Mutations in a minibinder against the flagellar export chaperone FliS

The target was the flagellar export chaperone FliS from Planctomycetota.

Target sequence: MDVVSVYQENAVDTQSRGRLIVMLYDGAIKFLRQAQQCITSNDIPGRNRSINKARDIIFELNTSLNMEQGGRIAQNLRSLYNFIWRYLGDANLKNDPRMLDKVIGMLDDLAGAWRKITA

Starting binder sequence: MSKLFKKIYEALKEKYKDDDDLDDDDLEIMAGGELIAKQVKAVEDGDDDVDEEFKENYKLFVAAI

Folding the sequences together gives this model.
Amino acid sequence: MDVVSVYQENAVDTQSRGRLIVMLYDGAIKFLRQAQQCITSNDIPGRNRSINKARDIIFELNTSLNMEQGGRIAQNLRSLYNFIWRYLGDANLKNDPRMLDKVIGMLDDLAGAWRKITA
Amino acid sequence: MSKLFKKIYEALKEKYKDDDDLDDDDLEIMAGGELIAKQVKAVEDGDDDVDEEFKENYKLFVAAI
């Protein structure tokens, strides 16, 4: 069962939701690092698959936002997820591992915040 | 727009001033994401100068997810 499927099946309380969100962030980061390895080895199909899997996770994070309860923070996160989704498409087209580093950094900062909340 | 946001935004503009892939709207969005992460971390760490905005943003961050 992949990380996205686990999130969809197990969002029943705040602590479980937080843990699943961290798993989604870590999964996205993992796929982006795999994409970087694919760039290094000139594996274009592998790069495509890995970036698209990361984009699927970003889409799930975006669609899972609680816009009613999260107010302006949810709006800001949605804008960030929309940017990341587009930017990963650009990174894929440009075959640029440094664009992937930027996204990894942003996701890692947010995941760090959630890891502390759910610890 | 808070003073911390403006500081982050100006730092990103300088850091990525030569980056053709990021326009000013992109940098503004990135600054917003960095601001969220910093405010949540400051609340969690118990920093002395955390104000009501930081605490509210922390609550909204938890509620958004």

All structures and binding outcomes here were computed, with no experiment behind them.

The first variant changed G to K at position 32, in the binder's second helix, where the glycine had no steady contact with the target. With the lysine in place, the binder was predicted to outbind the starting design. K32 lay against the target's N76, so the gain probably came from reaching unused surface, perhaps helped by lysine's greater preference for a helix. This variant became the template, the best design so far and the basis for further mutations.

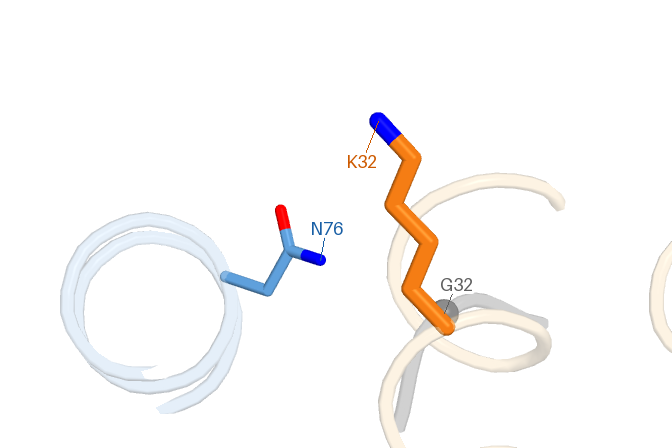
G to K at position 32 beside the target's N76, with the old side chain in gray, the new one in orange and target residues in blue. In every panel, a dashed line is a polar contact in that particular model; the text follows the consensus of the predictions, so the two can differ.

Next came N to Y at position 57, in the third helix. The asparagine had hydrogen bonded to the target's R72 and packed against I73. The predicted hold on the target became far looser. The tyrosine kept both interactions, although the binder's L60 lost touch with R72. The contacts hardly explain so large a drop, but the ring may have been too bulky here.

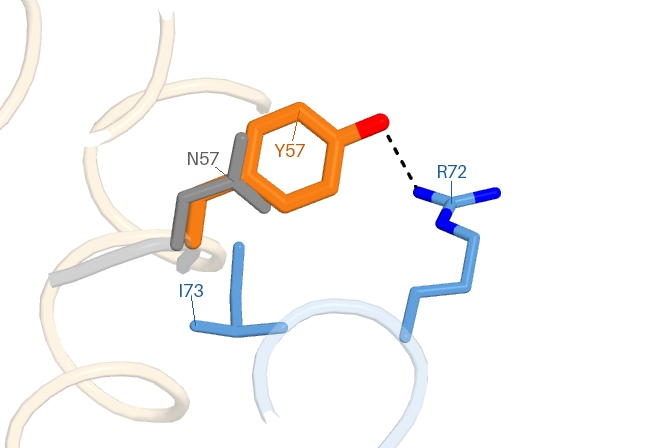
N to Y at position 57, with the target's R72 and I73.

One variant paired D to W at position 21, in a loop, with I to L at position 36, in the second helix. D21 had formed a salt bridge with the target's K94 and touched M99, close to the like-charged D96, while I36 had rested on I73 and L77. For predicted binding, the pair was detrimental. L36 kept the same partners. W21 packed on the target's D90, K94 and M99 and made a backbone hydrogen bond to R86, but gave up the salt bridge. That loss may have mattered, though neither mutation was tested alone.

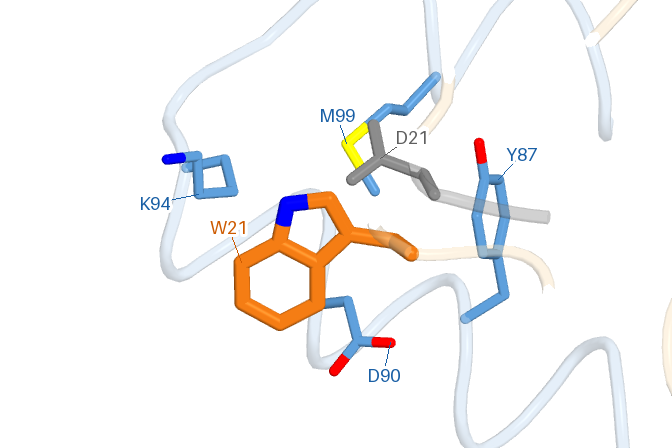
D to W at position 21, with the target's Y87, D90, K94 and M99.

K to E at position 32 was combined with N to I at position 57, replacing the binder's contacts with the target's N76 and with R72 and I73, respectively. According to the prediction, this variant bound worse than the template. E32 hydrogen bonded to N76, while I57 kept only I73. Isoleucine cannot hydrogen bond to arginine through its side chain, a plausible cost, but the charge reversal at 32 could also have contributed.

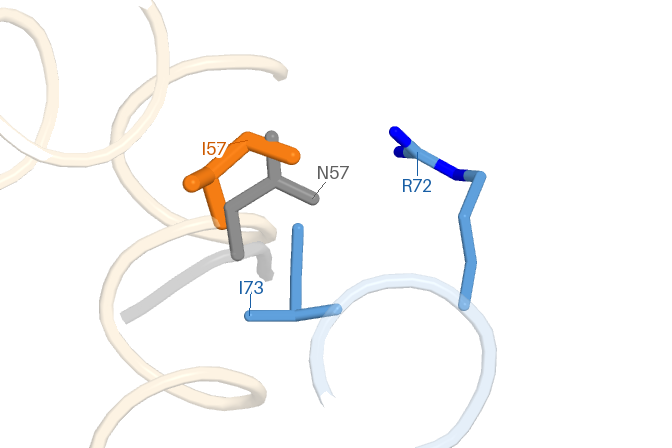
N to I at position 57, with the target's R72 and I73.

Near the end of the third helix, A became T at position 64. The alanine had packed on the target's A74 and shared a backbone hydrogen bond with N66. With threonine there, the modelled binder outperformed the template. T64 now lay against the target's N66 and Q69, and the binder's V40 gained W114 and I117, while N57 and L60 let go of R72. The slightly larger side chain may have seated the binder better, and this variant became the template.

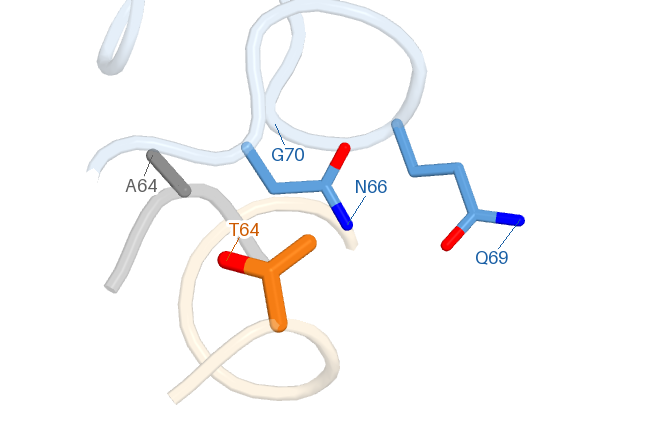
A to T at position 64, with the old binder laid onto the new pose and the target's N66, Q69 and G70 drawn.

In the same helix, V was changed to I at position 62, where the valine had only grazed the target's I117. The computed grip was neither tighter nor looser. The isoleucine did pack against I117, but that small addition was apparently not enough, and the template stayed as it was.

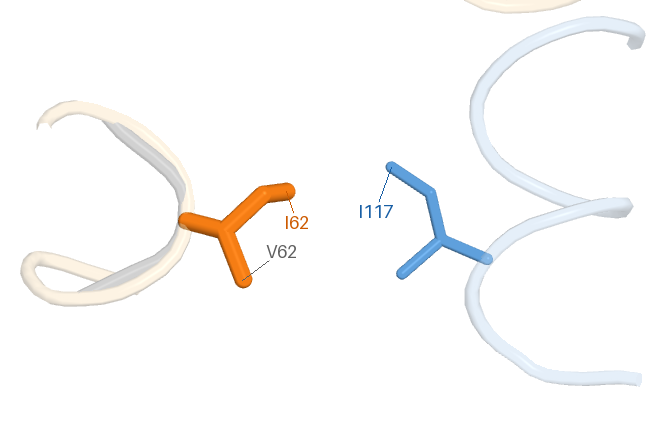
V to I at position 62, with the target's I117.

V to I at position 62 was then paired with I to T at position 29, whose isoleucine had sat on the target's S79, L80 and F83 from the second helix. As far as predicted binding went, the combination was neutral. T29 kept those partners and I62 again reached I117, suggesting that position 29 tolerated a smaller, more polar branched residue.

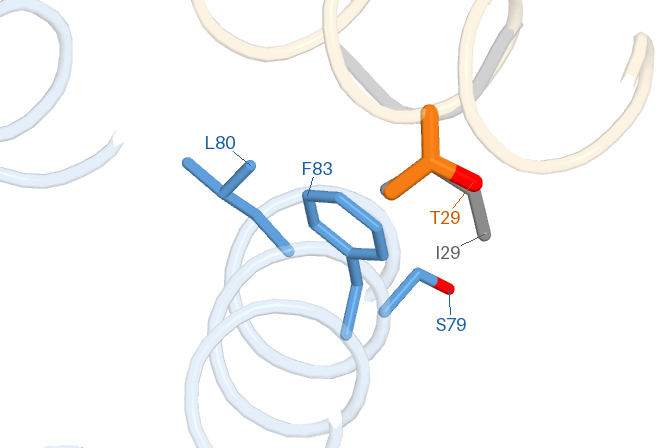
I to T at position 29, with the target's S79, L80 and F83.

Another variant joined V to I at position 62 with F to M at position 54, where the third-helix phenylalanine had touched the target's I73. It was predicted to bind better than the template. M54 had no steady target contact, yet I62 reached both T14 and I117, and the binder's N57 and L60 regained R72. Since I62 alone had been neutral, the methionine or the pairing seemed responsible, perhaps because a flexible side chain let the helix settle. Both mutations entered the template.

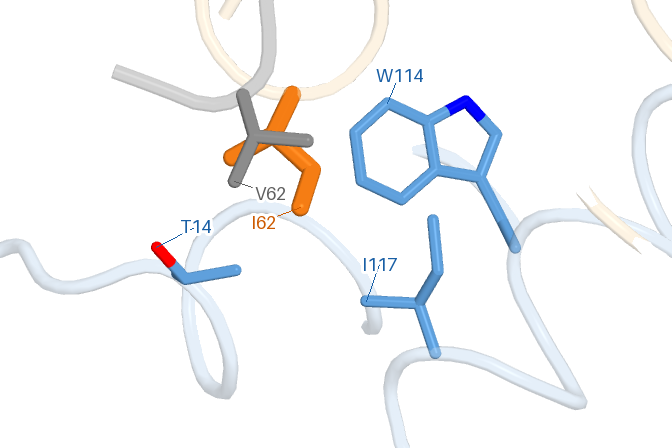
V to I at position 62, with the target's T14, W114 and I117.

N to W at position 57 again replaced the asparagine that bonded to the target's R72 and touched I73. With tryptophan in place, the binder was expected to fall far short of the template. W57 kept I73 but lost the hydrogen bond. Tyrosine had kept that bond and also fared very poorly, so bulk was the likelier common cause.

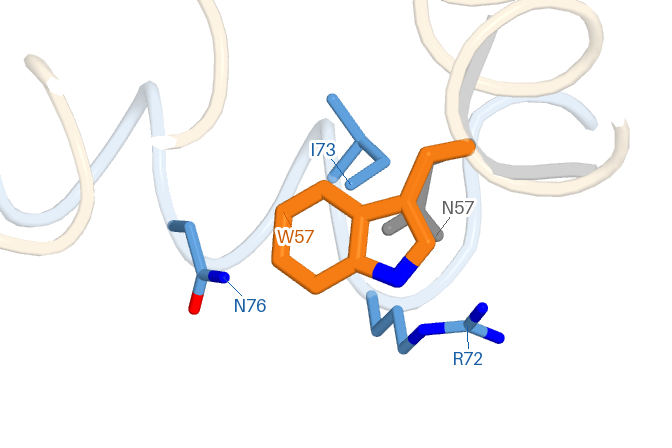
N to W at position 57, with the target's R72, I73 and N76.

T was returned to A at position 64. In the current template, the threonine packed on the target's I73, A74 and L77 and had a backbone hydrogen bond to N66. The predicted hold loosened. Alanine kept the bond and A74 but no longer reached I73 or L77, supporting the idea that threonine's extra volume filled useful space.

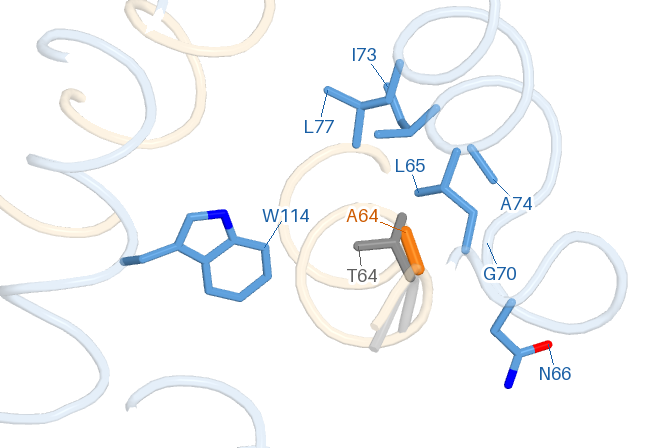
T to A at position 64, with the target's L65, N66, G70, I73, A74, L77 and W114.

I to T at position 62 came together with I to V at position 65, the binder's C-terminal residue. I62 had touched the target's T14 and I117, and I65 had packed on R17, I21 and W114, with a backbone hydrogen bond to R17. The computed effect on binding was neutral. T62 kept only I117, and V65 kept its packing partners without the bond, so those lost contacts seemed dispensable.

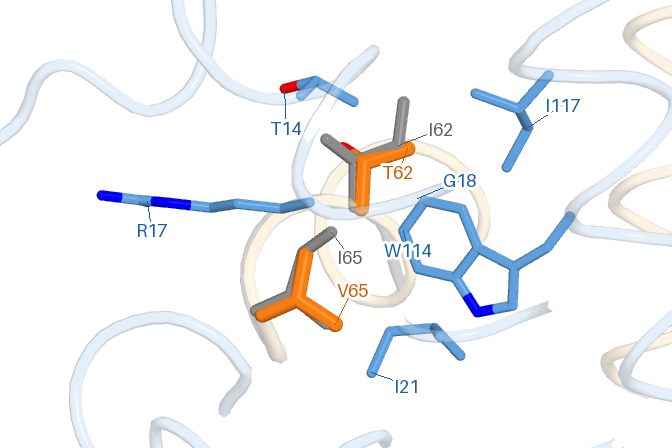
I to V at position 65 and I to T at position 62, with the target's T14, R17, G18, I21, W114 and I117.

Early in the second helix, D was changed to I at position 26, where the aspartate had rested on the target's F83. In the prediction, this variant bound no differently from the template. I26 also packed on F83, while the binder's D21 slipped away from K94 and M99. Any benefit of a nonpolar neighbor for the ring may have been offset in the loop.

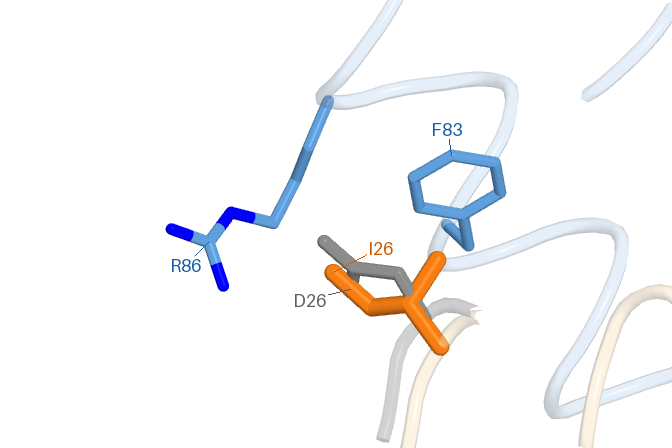
D to I at position 26, with the target's F83 and R86.

E to S at position 53 altered a third-helix residue that only brushed the target's R72. With serine there, the modelled binder matched the template. S53 was just as peripheral, which probably explains why the charge was not missed.

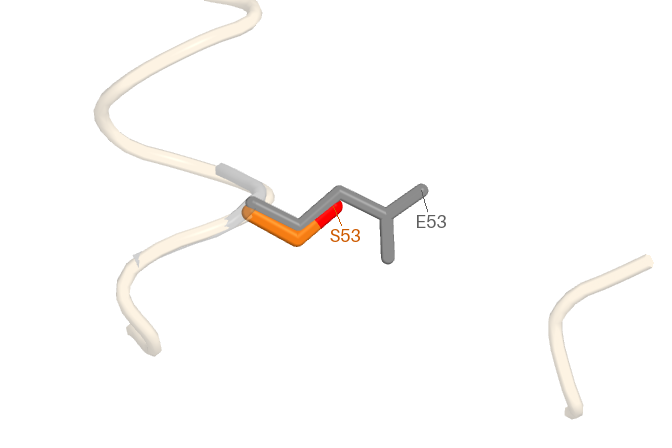
E to S at position 53, with no target residue close enough to be drawn.

A to S at position 37 was tried with L to E at position 60. A37, in the second helix, had touched the target's D109 and L110, and L60, in the third, had lain across G70, R72 and I73. The predicted grip neither tightened nor loosened. S37 hydrogen bonded to the target backbone at D109, and E60 did so at R72 and I73, while the binder's N57 lost its bond to R72. The new polar contacts may simply have repaid the cost of shedding water and losing nonpolar packing.

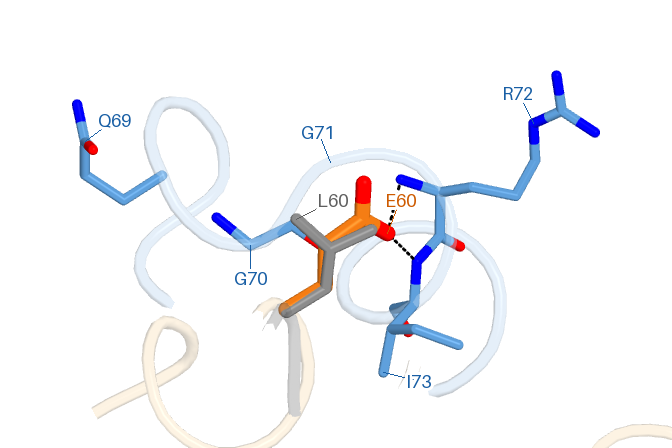
L to E at position 60, with the target's Q69, G70, G71, R72 and I73.

M to V at position 30 shortened a second-helix side chain that packed on the target's F83 and M106. For predicted binding, the change was neutral. Valine reached both residues, so the length of methionine seemed unnecessary.

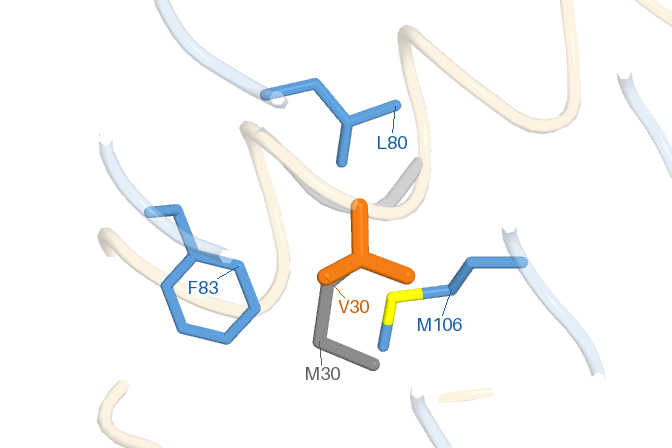
M to V at position 30, with the target's L80, F83 and M106.

N to D at position 57 was combined with A to G at position 63. N57 had engaged the target's R72 and I73, and A63 had touched Q69. This variant was predicted to bind about as well as the template. D57 formed a salt bridge with R72 and kept I73, while G63 made only fleeting contact. Aspartate probably fitted because it is the size of asparagine, though any gain could have been masked by the glycine.

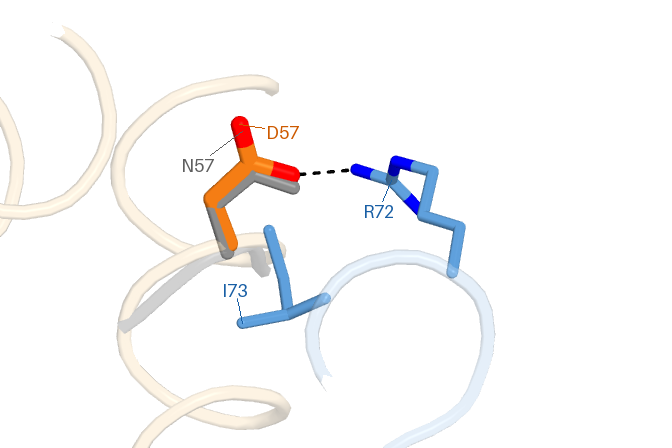
N to D at position 57, with the target's R72 and I73.

The best design overall carried G to K at position 32, F to M at position 54, V to I at position 62 and A to T at position 64. It was predicted to bind far better than the starting design, with a confidently modelled interface.

Final binder sequence: MSKLFKKIYEALKEKYKDDDDLDDDDLEIMAKGELIAKQVKAVEDGDDDVDEEMKENYKLFIATI

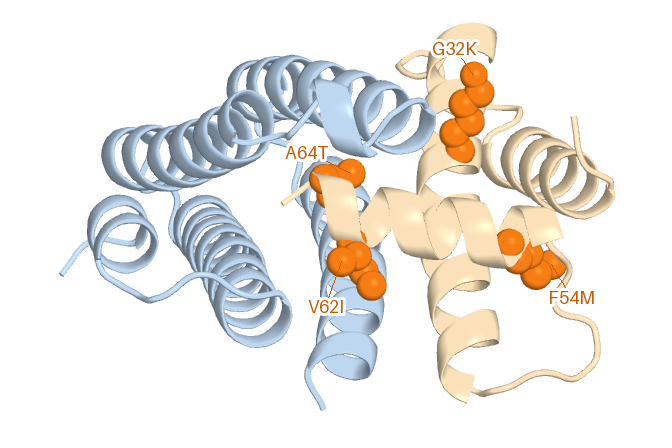
The final complex, with the target in pale blue, the binder in pale orange and the side chains that differ from the start as orange spheres.

The predictions favored a largely nonpolar face formed by the binder's second and third helices. Binder residues I36, V40, F61 and I65 covered the target's I21, I73, L77, A113, W114 and I117, while L22, I29 and M30 covered the region around L80, F83 and M106. At the edges, the binder's D19, D21 and D45 paired with the target's K102, K94 and K116. Several of these, including F61, were never mutated, so their importance is inferred from contacts alone.

Among the binder positions tested, the models preferred lysine to glycine at 32, threonine to alanine at 64, and methionine at 54 together with isoleucine at 62. Position 57 appeared to need a small polar partner for the target's R72, either asparagine or aspartate. Aromatic rings there were the clearest thing to avoid, and the paired variants carrying isoleucine at 57 or tryptophan at 21 were also disfavored. Positions 26, 29, 30, 37, 53, 60, 63 and 65 tolerated the substitutions tried, and an added hydrogen bond or salt bridge did not by itself mean tighter predicted binding.